# Side-chain choices in a minibinder against TrkA

The target was TrkA, a protein of the Trk potassium uptake system, from the Terrabacteria group; the sequence used may represent a single domain. The binding site was a largely helical surface where hydrophobic side chains lay among charged ones.

Target sequence: MRIIIVGCGRMGAGLALTLTQRGHDVTVIDRDPTAFAALGERFSGRIITGHGFDREVLRHAGITRTDGLAAVTSSDETNVVTARAARQFFRVPRVVARLYDPRKAEIYRRLGVLTISTTEWGVHRITELLSYSWFEPIVSLGSSVDIVDVEAPPALVGRSLASLTVPGEVHPVAVSRGGRCFLPTPETRLQAGDLVHIAVLTTSTGRLKALLGV

Starting binder, 74 residues: MKEVIEEMRIVFRIIGENPKDAKELVEVVTEKKNLMWFLRIFILEAADKLRKEGKSIDRVKRIGERVFKLIRES

Backbone model:
Amino acid sequence: MRIIIVGCGRMGAGLALTLTQRGHDVTVIDRDPTAFAALGERFSGRIITGHGFDREVLRHAGITRTDGLAAVTSSDETNVVTARAARQFFRVPRVVARLYDPRKAEIYRRLGVLTISTTEWGVHRITELLSYSWFEPIVSLGSSVDIVDVEAPPALVGRSLASLTVPGEVHPVAVSRGGRCFLPTPETRLQAGDLVHIAVLTTSTGRLKALLGV
Amino acid sequence: MKEVIEEMRIVFRIIGENPKDAKELVEVVTEKKNLMWFLRIFILEAADKLRKEGKSIDRVKRIGERVFKLIRES
């Protein structure tokens, strides 16, 4: 895909590096030429110094032939205007604007701008991590289910995985043992050193905690 | 800013956006340079739509001139 990134702060640089590593053709635009240092020496895409809402800068970046644009500057309003112009005037098919302040997202959404709030994502994630006393999720499945890794407690060694199962709330899904990962049965018994991969409702982490004796 | 809002309601009708959103947009965008850029994009969209329909763009051009003068002088 041909992708334009407007803004080369931490998010812009991270997007640029990730997307080029995945084989996309990336152009990064920033007003401040020193911002491109964040891309490092491995960045294989193009950089353009200029304003992201300057039509000539956008044309030089190839916006008329671009498959996607991300507006991720430090200004919510600049991001939304750039995204609106890219979608409506230049007909870029995939356009996203970052918002720091989600409170204005509704009016921007009504004006056809797809937005993402990084603050809202961060608040949600930090809240989850502060709410778990023992478990850091390895993956979240939507907003309601987490996969967590738990080392088998000594008190549970020799017990079956059925003792860690609460239908609809807590489900062991895999066991890592001796460098191998396998799908267990309810009769599978825990051994010392086992790492149990457990699906749990985000509202049931307290139940899992109780099952583990912590 | 009442005059800017009324002119932009006309622009919003042309491009098929809800004219009531013009007031909210003008009020929520706090930096004048960002507001001018927002309004320029919508004015250009309206002109482009009228041009594609074979209609005159004279009214939209006059709206743009007036809106930007009002914002610059405020």
């Amino acid at each position: 895909m041909r992708i334009i990134i407007v803004g080369c702060g931490r998010m812009g640089a991270g997007l640029a590096l990730t997307l080029t590593q995945r084989g996309h053709d990336v152009t990064v635009i920033d007003r401040d030429p020193t911002a491109f240092a964040a891309l490092g020496e491995r960045f294989s895409g193009r950089i353009i110094t200029g304003h992201g809402f300057d039509r000539e800068v956008l044309r030089h970046a190839g916006i008329t032939r671009t498959d996607g644009l991300a507006a991720v500057t430090s200004s919510d309003e600049t991001n939304v205007v750039t995204a609106r112009a890219a979608r409506q005037f230049f007909r870029v098919p995939r356009v996203v604007a970052r918002l720091y302040d989600p409170r204005k997202a509704e009016i921007y959404r009504r004006l056809g701008v797809l937005t993402i709030s990084t603050t809202e994502w961060g608040v949600h994630r930090i809240t989850e991590l502060l709410s778990y006393s023992w478990f850091e999720p390895i993956v979240s499945l939507g907003s309601s289910v987490d996969i967590v890794d738990v080392e088998a407690p000594p008190a549970l060694v020799g017990r079956s995985l059925a003792s860690l199962t609460v239908p609809g709330e807590v489900h062991p899904v895999a066991v890592s043992r001796g460098g191998r990962c396998f799908l267990p049965t309810p009769e599978t018994r825990l051994q010392a050193g086992d790492l149990v991969h457990i699906a749990v409702l985000t509202t049931s982490t307290g139940r899992l905690k109780a099952l583990l004796g912590v | 800013m009442k005059e800017v809002i009324e002119e932009m309601r006309i622009v919003f009708r042309i491009i098929g956006e809800n004219p009531k959103d013009a007031k909210e947009l003008v009020e929520v965008v706090t930096e004048k340079k960002n507001l001018m850029w927002f309004l320029r994009i919508f004015i250009l969209e309206a002109a482009d739509k009228l041009r594609k329909e074979g209609k005159s763009i004279d009214r939209v051009k006059r709206i743009g001139e007036r809106v930007f003068k009002l914002i610059r002088e405020s």

All structures and outcomes described here were computed, and none was measured. Each step mutated the best design so far and was compared with it. Residues belong to the binder unless identified as the target's.

## The first helix and the loops

In the first step, Glu17Leu was predicted to bind worse than the starting design. Glu17, in the loop after helix 1, had formed a salt bridge with target Arg84. Leucine cannot supply that charge, but the variant could not be placed reliably, so the cause remained uncertain.

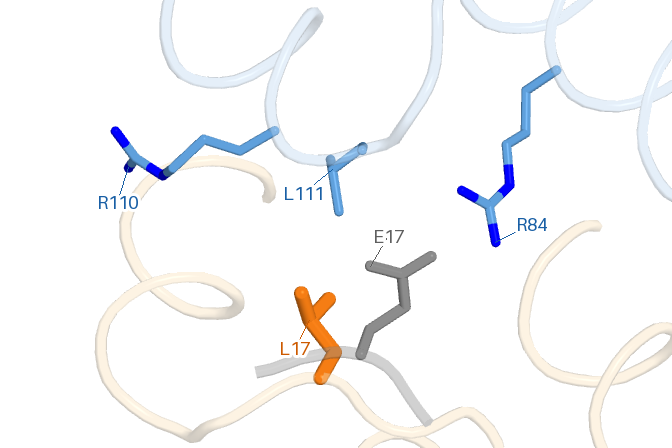
Glu17Leu laid onto the earlier pose near target Arg84, Arg110 and Leu111, with the old side chain gray, the new one orange and target residues blue. In every panel, a dashed line is a polar contact in that particular model; the text follows the consensus of the predictions, so the two can differ.

Ile15Glu, in helix 1, left predicted binding about the same and was not kept. Both side chains only grazed target Arg84, so the added negative charge produced no salt bridge. Phe42 also lost its packing against that arginine.

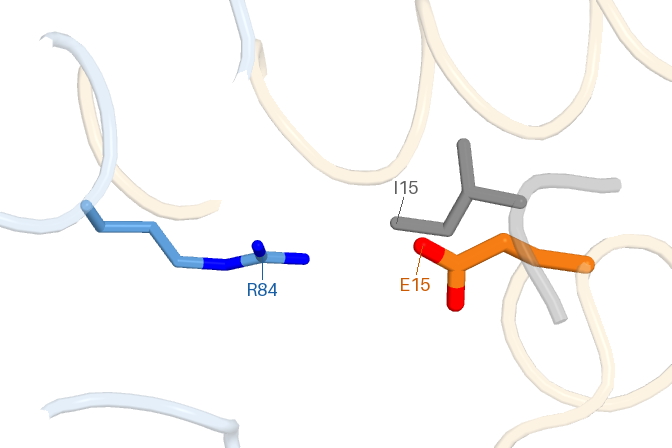
Ile15Glu beside target Arg84.

Phe12His, Thr30Asn and Phe38Arg together were computed to be unfavorable. Phe12 had rested on target Leu111, loop residue Thr30 had made a backbone hydrogen bond to target Glu77, and Phe38 in helix 3 had covered target Val80, Val81 and Tyr108. No dependable pose emerged. Putting polar groups on hydrophobic surfaces may have been costly, though no single mutation could be blamed.

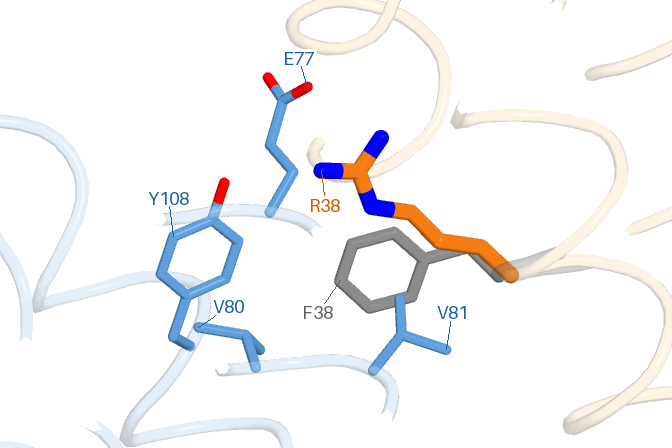
Phe38Arg superimposed on the earlier pose, with target Glu77, Val80, Val81 and Tyr108.

## The contact faces of helices 2 and 3

Asp21Ser was computed to be roughly neutral, and the starting design stayed in place. In helix 2, Asp21 had packed against target Ile107 and paired with target Arg110, whereas serine only brushed target Leu111. A new contact between Val28 and target Ile107 may have offset the loss.

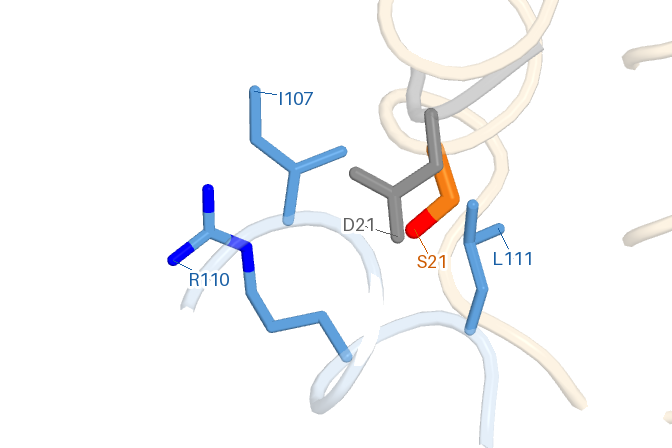
Asp21Ser with target Ile107, Arg110 and Leu111.

Phe42Trp was predicted to destabilize the complex. The phenylalanine, in helix 3, had lain against target Arg84 and Leu111. The larger indole may not have fitted there, although the variant's placement was too uncertain to show this.

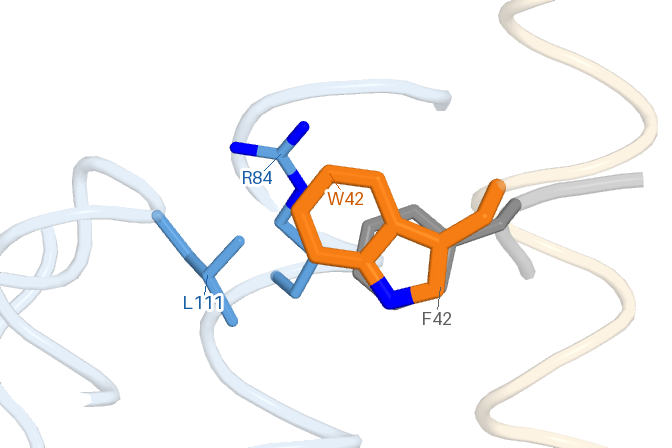
Phe42Trp near target Arg84 and Leu111.

With Glu24Asp, Trp37Met and Phe38Val, predicted binding was far stronger, and all three were carried forward. Asp24 preserved the packing on target Ile107 and the salt bridge to target Arg110. Trp37 had packed against target Phe53 and Val81 and hydrogen-bonded to the former's backbone; methionine lay against target Phe53, Glu77 and Thr78. Val38 touched target Glu77 and Val81, giving up target Val80 and Tyr108.

Elsewhere, Asp21 shifted from target Ile107 to target Leu111, Leu25 reached target Tyr108, and Val28 reached target Ile107. Thr30 lost its hydrogen bond, and Phe42 left target Leu111. Smaller side chains on helix 3 may have let helix 2 settle more closely, but the mutations were not tested separately.

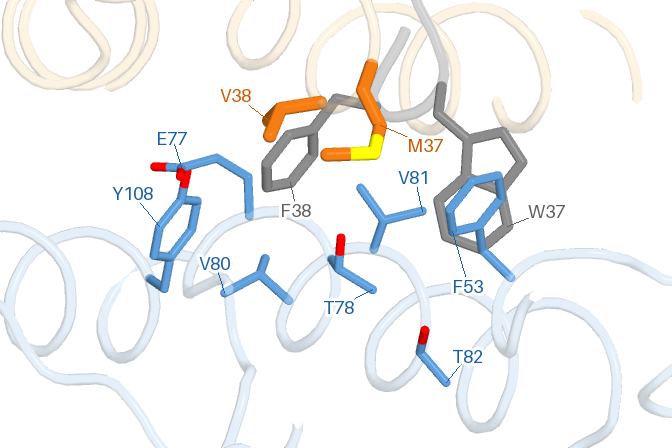
Trp37Met and Phe38Val among target Phe53, Glu77, Thr78, Val80, Val81 and Tyr108.

The combination of Phe12Trp, Asn34Arg and Val38Asn was predicted to bind far worse than this new best design. It altered the residue resting on target Leu111, removed the asparagine that hydrogen-bonded to target Glu77, and put a polar amide where valine had met target Val81. Crowding and lost hydrophobic contact were both plausible, but there was no trustworthy pose to distinguish them.

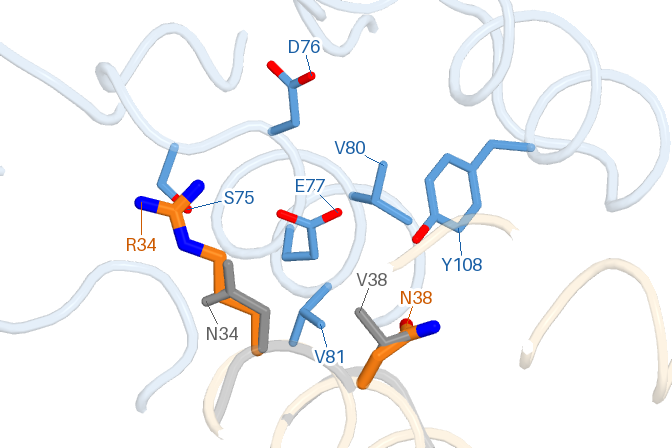
Asn34Arg and Val38Asn laid onto the earlier pose, near target Asp76, Glu77, Val80, Val81 and Tyr108.

Asp24His made little difference to predicted binding and was not adopted. Histidine still packed against target Ile107 and replaced the salt bridge to target Arg110 with a hydrogen bond, while neighboring helix 2 contacts rearranged. A negative charge therefore seemed dispensable here.

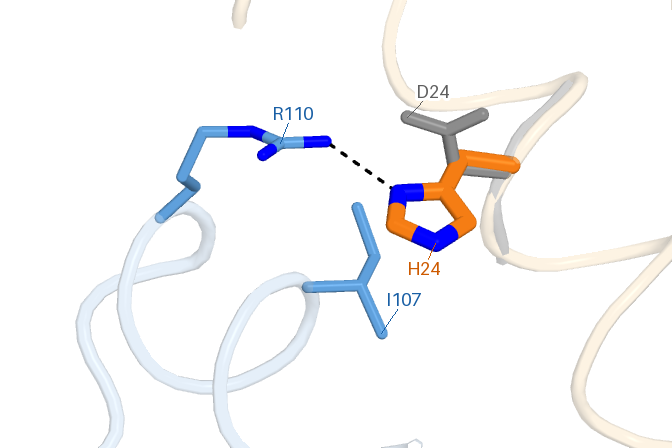
Asp24His beside target Ile107 and Arg110.

Leu44Met was expected neither to help nor to hurt, and leucine stayed. This helix 3 position sat at the rim, where leucine skimmed target Phe89 and methionine skimmed target Arg55 and Phe89. Packing around Met37 and Val38 shifted without evident net effect.

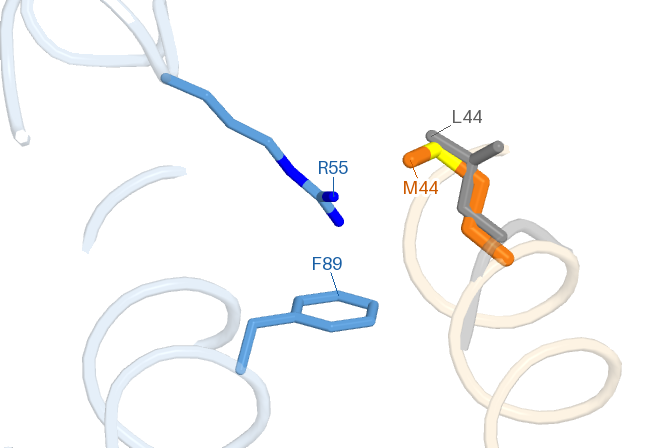
Leu44Met with target Arg55 and Phe89.

## Helix 3 and its neighbors around target Arg84 and Phe89

Asp21Ser, Leu25Ile and Glu45Ser were computed to be strongly unfavorable as a set. Ile25 kept leucine's contacts with target Tyr108 and Leu111. Ser21 lost the salt bridge to target Arg110, and Ser45 made a hydrogen bond to target Arg84 in place of a salt bridge. Since Asp21Ser alone had been neutral earlier, suspicion fell on position 45 or on the combined loss of charge.

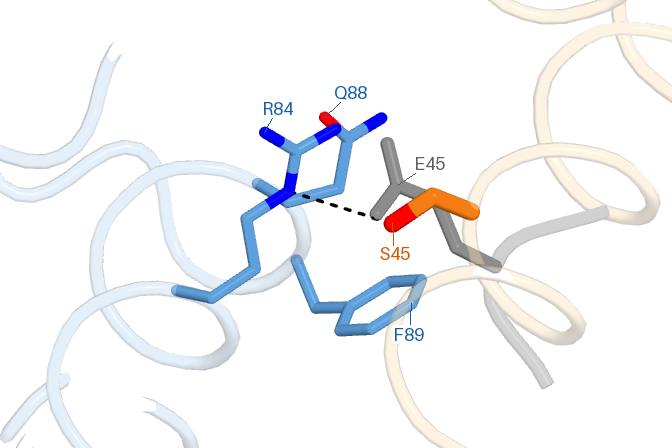
Glu45Ser near target Arg84, Gln88 and Phe89.

Predicted binding was also far weaker with Ile41Val, Phe42Asn and Glu45Trp. Ile41 had covered target Val81, Ala85 and Phe89, while Phe42 and Glu45 had held target Arg84 through packing and charge, respectively. The variant found no reliable position, perhaps because it thinned the hydrophobic face and removed a salt bridge at once.

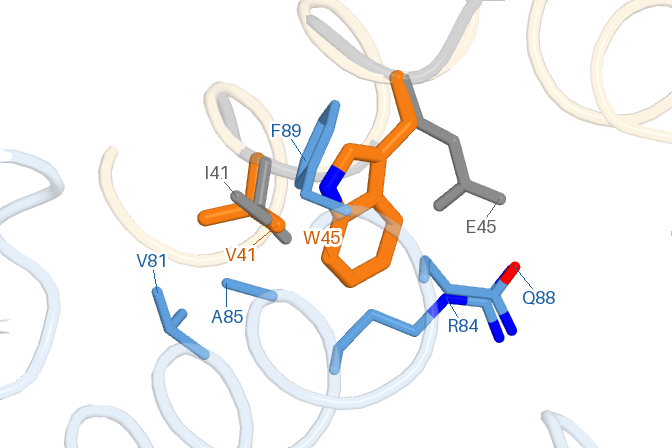
Glu45Trp and Ile41Val overlaid on the earlier pose, with target Val81, Arg84, Ala85, Gln88 and Phe89.

Val28Tyr, Met37Thr and Glu45Ile were predicted to destabilize the complex greatly. Val28 had nestled against target Arg103, Lys104 and Ile107, where tyrosine may have been too bulky. Threonine lacked methionine's reach toward target Phe53, and isoleucine could not pair with target Arg84. Without a credible pose, these explanations remained inferences.

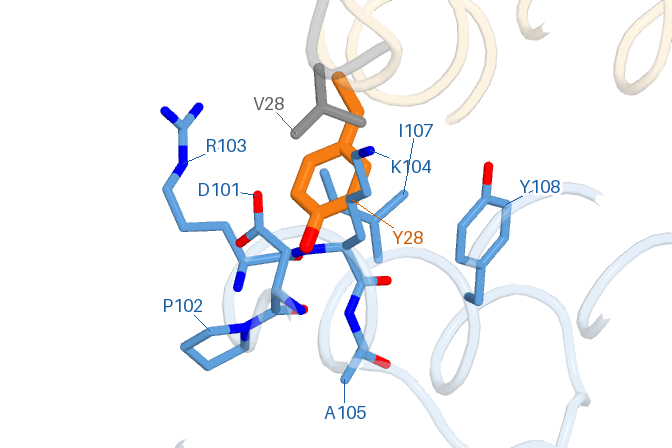
Val28Tyr laid onto the earlier pose, among target Arg103, Lys104, Ile107 and Tyr108.

On its own, Phe42Asp was expected to hurt binding severely. The ring had packed against target Arg84, and the aspartate variant could not be positioned with confidence. Although an acid might seem a natural partner for arginine, this step and Phe42Trp suggested that the position needed a nonpolar surface of about phenylalanine's size.

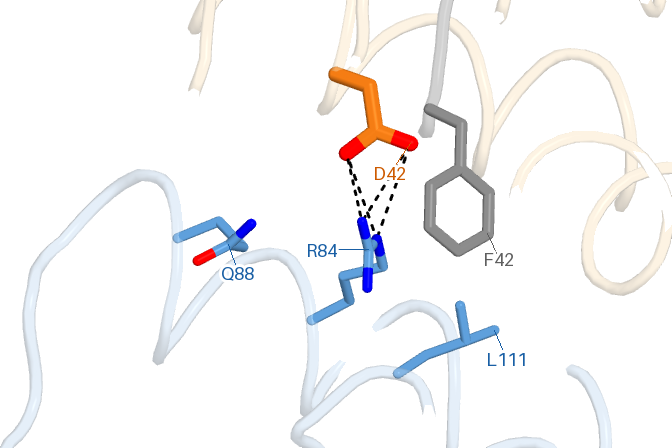
Phe42Asp with target Arg84, Gln88 and Leu111.

Leu44Asn was predicted to bind worse. Its light touch on target Phe89 disappeared, as did the packing of Met37, Val38 and Ile41 on target Phe53, Val81 and Ala85, respectively. Asparagine favors helices less than leucine or the tolerated methionine, so it may have unsettled helix 3.

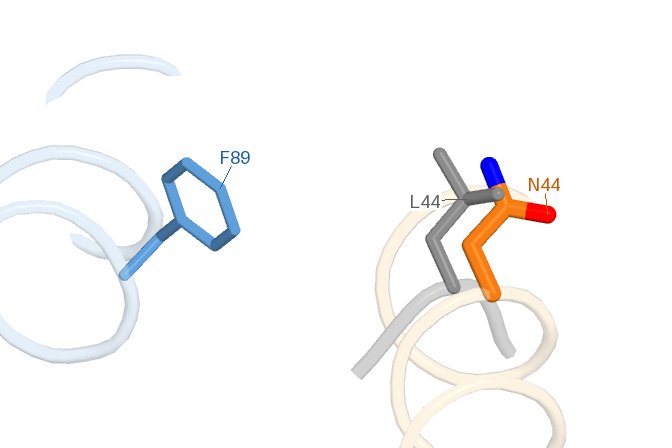
Leu44Asn beside target Phe89.

Together, Val29Tyr, Glu45Leu and Asp48Tyr weakened predicted binding. In the loop after helix 2, Tyr29 kept valine's contact with target Glu77 and added packing on target Lys104 and a hydrogen bond to target Tyr108. Leu45 lay against target Gln88 and Phe89 but lost the salt bridge, while Tyr48 touched target Phe89 as aspartate had. Leu25 and Phe42 gained contacts, and Asn34, Val38 and Ile41 lost some. The losses along helix 3 may have outweighed the gains.

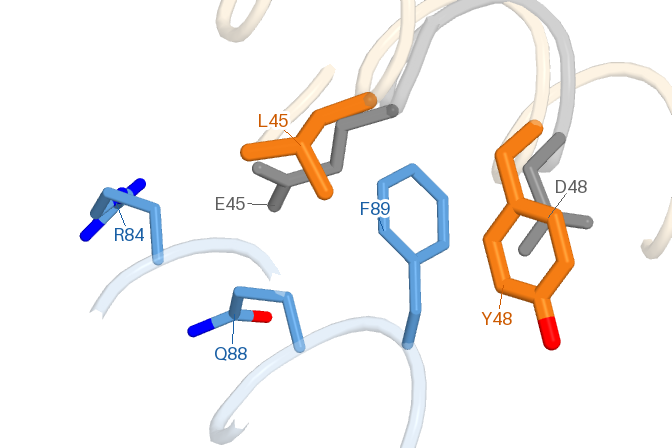
Glu45Leu and Asp48Tyr near target Arg84, Gln88 and Phe89.

## Around target Leu111 and Tyr108

Glu17Leu, now made in the design carrying Asp24, Met37 and Val38, was predicted to bind better and was kept. Here Glu17 had both paired with target Arg84 and packed against target Leu111; leucine retained only the packing. Val38 gained target Tyr108, and Met37 lost target Phe53. The same mutation had been unfavorable in the starting design, where Glu17 did not pack on target Leu111. The intervening mutations may have brought this loop to where a hydrophobic side chain was useful.

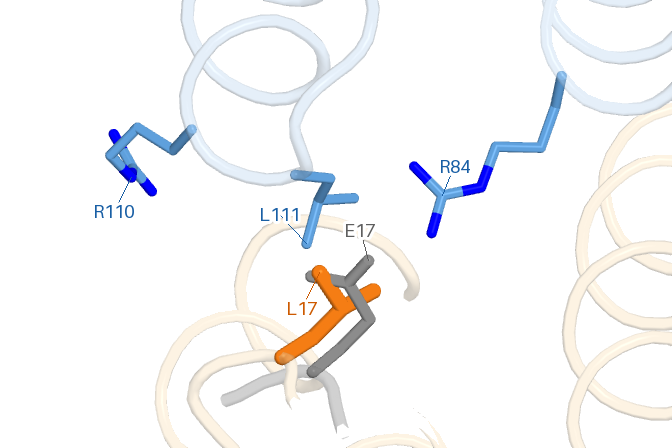
Glu17Leu with target Arg84, Arg110 and Leu111.

Val29Glu was predicted to stabilize the complex and joined the best design so far. Valine had only packed against target Glu77. Glutamate kept that contact, packed and formed a salt bridge with target Lys104, and hydrogen-bonded to target Tyr108. These gains apparently outweighed both the nearby like charge of target Glu77 and the loss of Met37's contact with target Thr78.

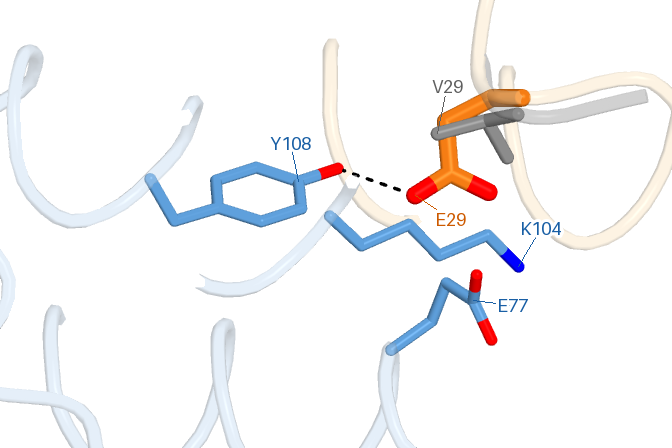
Val29Glu among target Glu77, Lys104 and Tyr108.

Val38Leu was computed to be highly unfavorable, so valine remained. Leucine kept the contacts with target Glu77 and Tyr108 and added target Val80. However, Glu29 lost its hydrogen bond to target Tyr108, and Phe42 lost the contact it had regained with target Leu111. The longer side chain may have propped the surfaces apart, as the original phenylalanine might also have done.

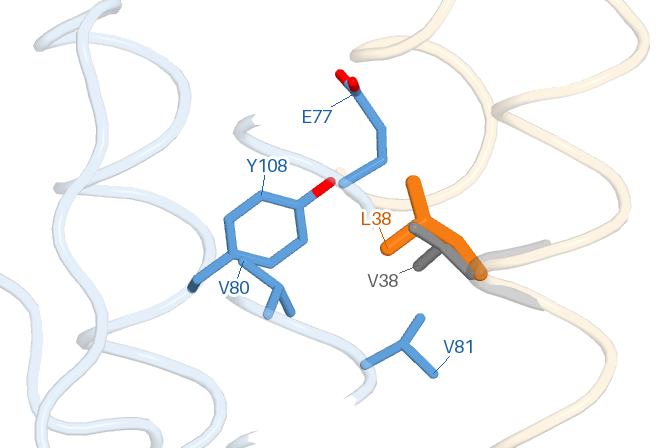
Val38Leu with target Glu77, Val80, Val81 and Tyr108.

## The whole interface

The highest-ranked variant carried Glu17Leu, Glu24Asp, Val29Glu, Trp37Met and Phe38Val. It was predicted to bind far better than the start, with a confidently modelled interface.

Final binder: MKEVIEEMRIVFRIIGLNPKDAKDLVEVETEKKNLMMVLRIFILEAADKLRKEGKSIDRVKRIGERVFKLIRES

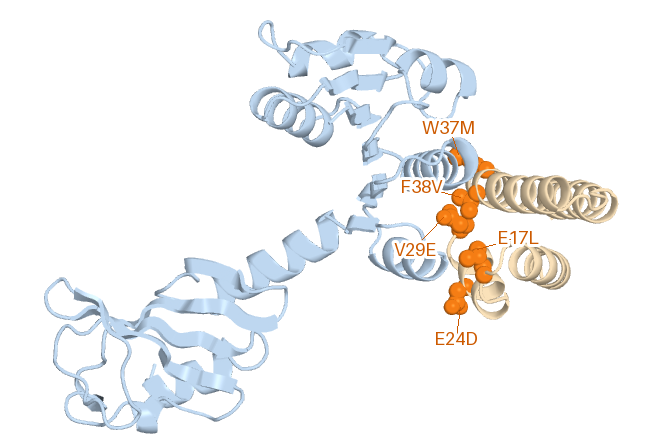
The final complex, with the target pale blue, the binder pale orange and side chains that differ from the start as orange spheres.

The predictions favored hydrophobic cover for target Leu111 from Phe12, Leu17, Leu25 and Phe42, with Val28 on target Ile107 and Met37 and Ile41 on target Val81. Leu17 helped only after other mutations were in place. Size appeared to matter as much as chemistry: the best designs had a small valine at 38, beside a flexible methionine at 37, and phenylalanine at 42.

Around that core, the predictions favored acids facing the target's basic residues, especially Glu29 at target Lys104 and probably Glu45 at target Arg84. Every variant lacking Glu45 fared worse, though each carried other mutations. Asn34 supplied a hydrogen bond to target Glu77, while the acids at 21 and 24, facing target Arg110, each tolerated a replacement. The predictions argued against larger or polar residues at 38, tryptophan or small polar residues at 42, and asparagine at 44, even though that position lay at the rim.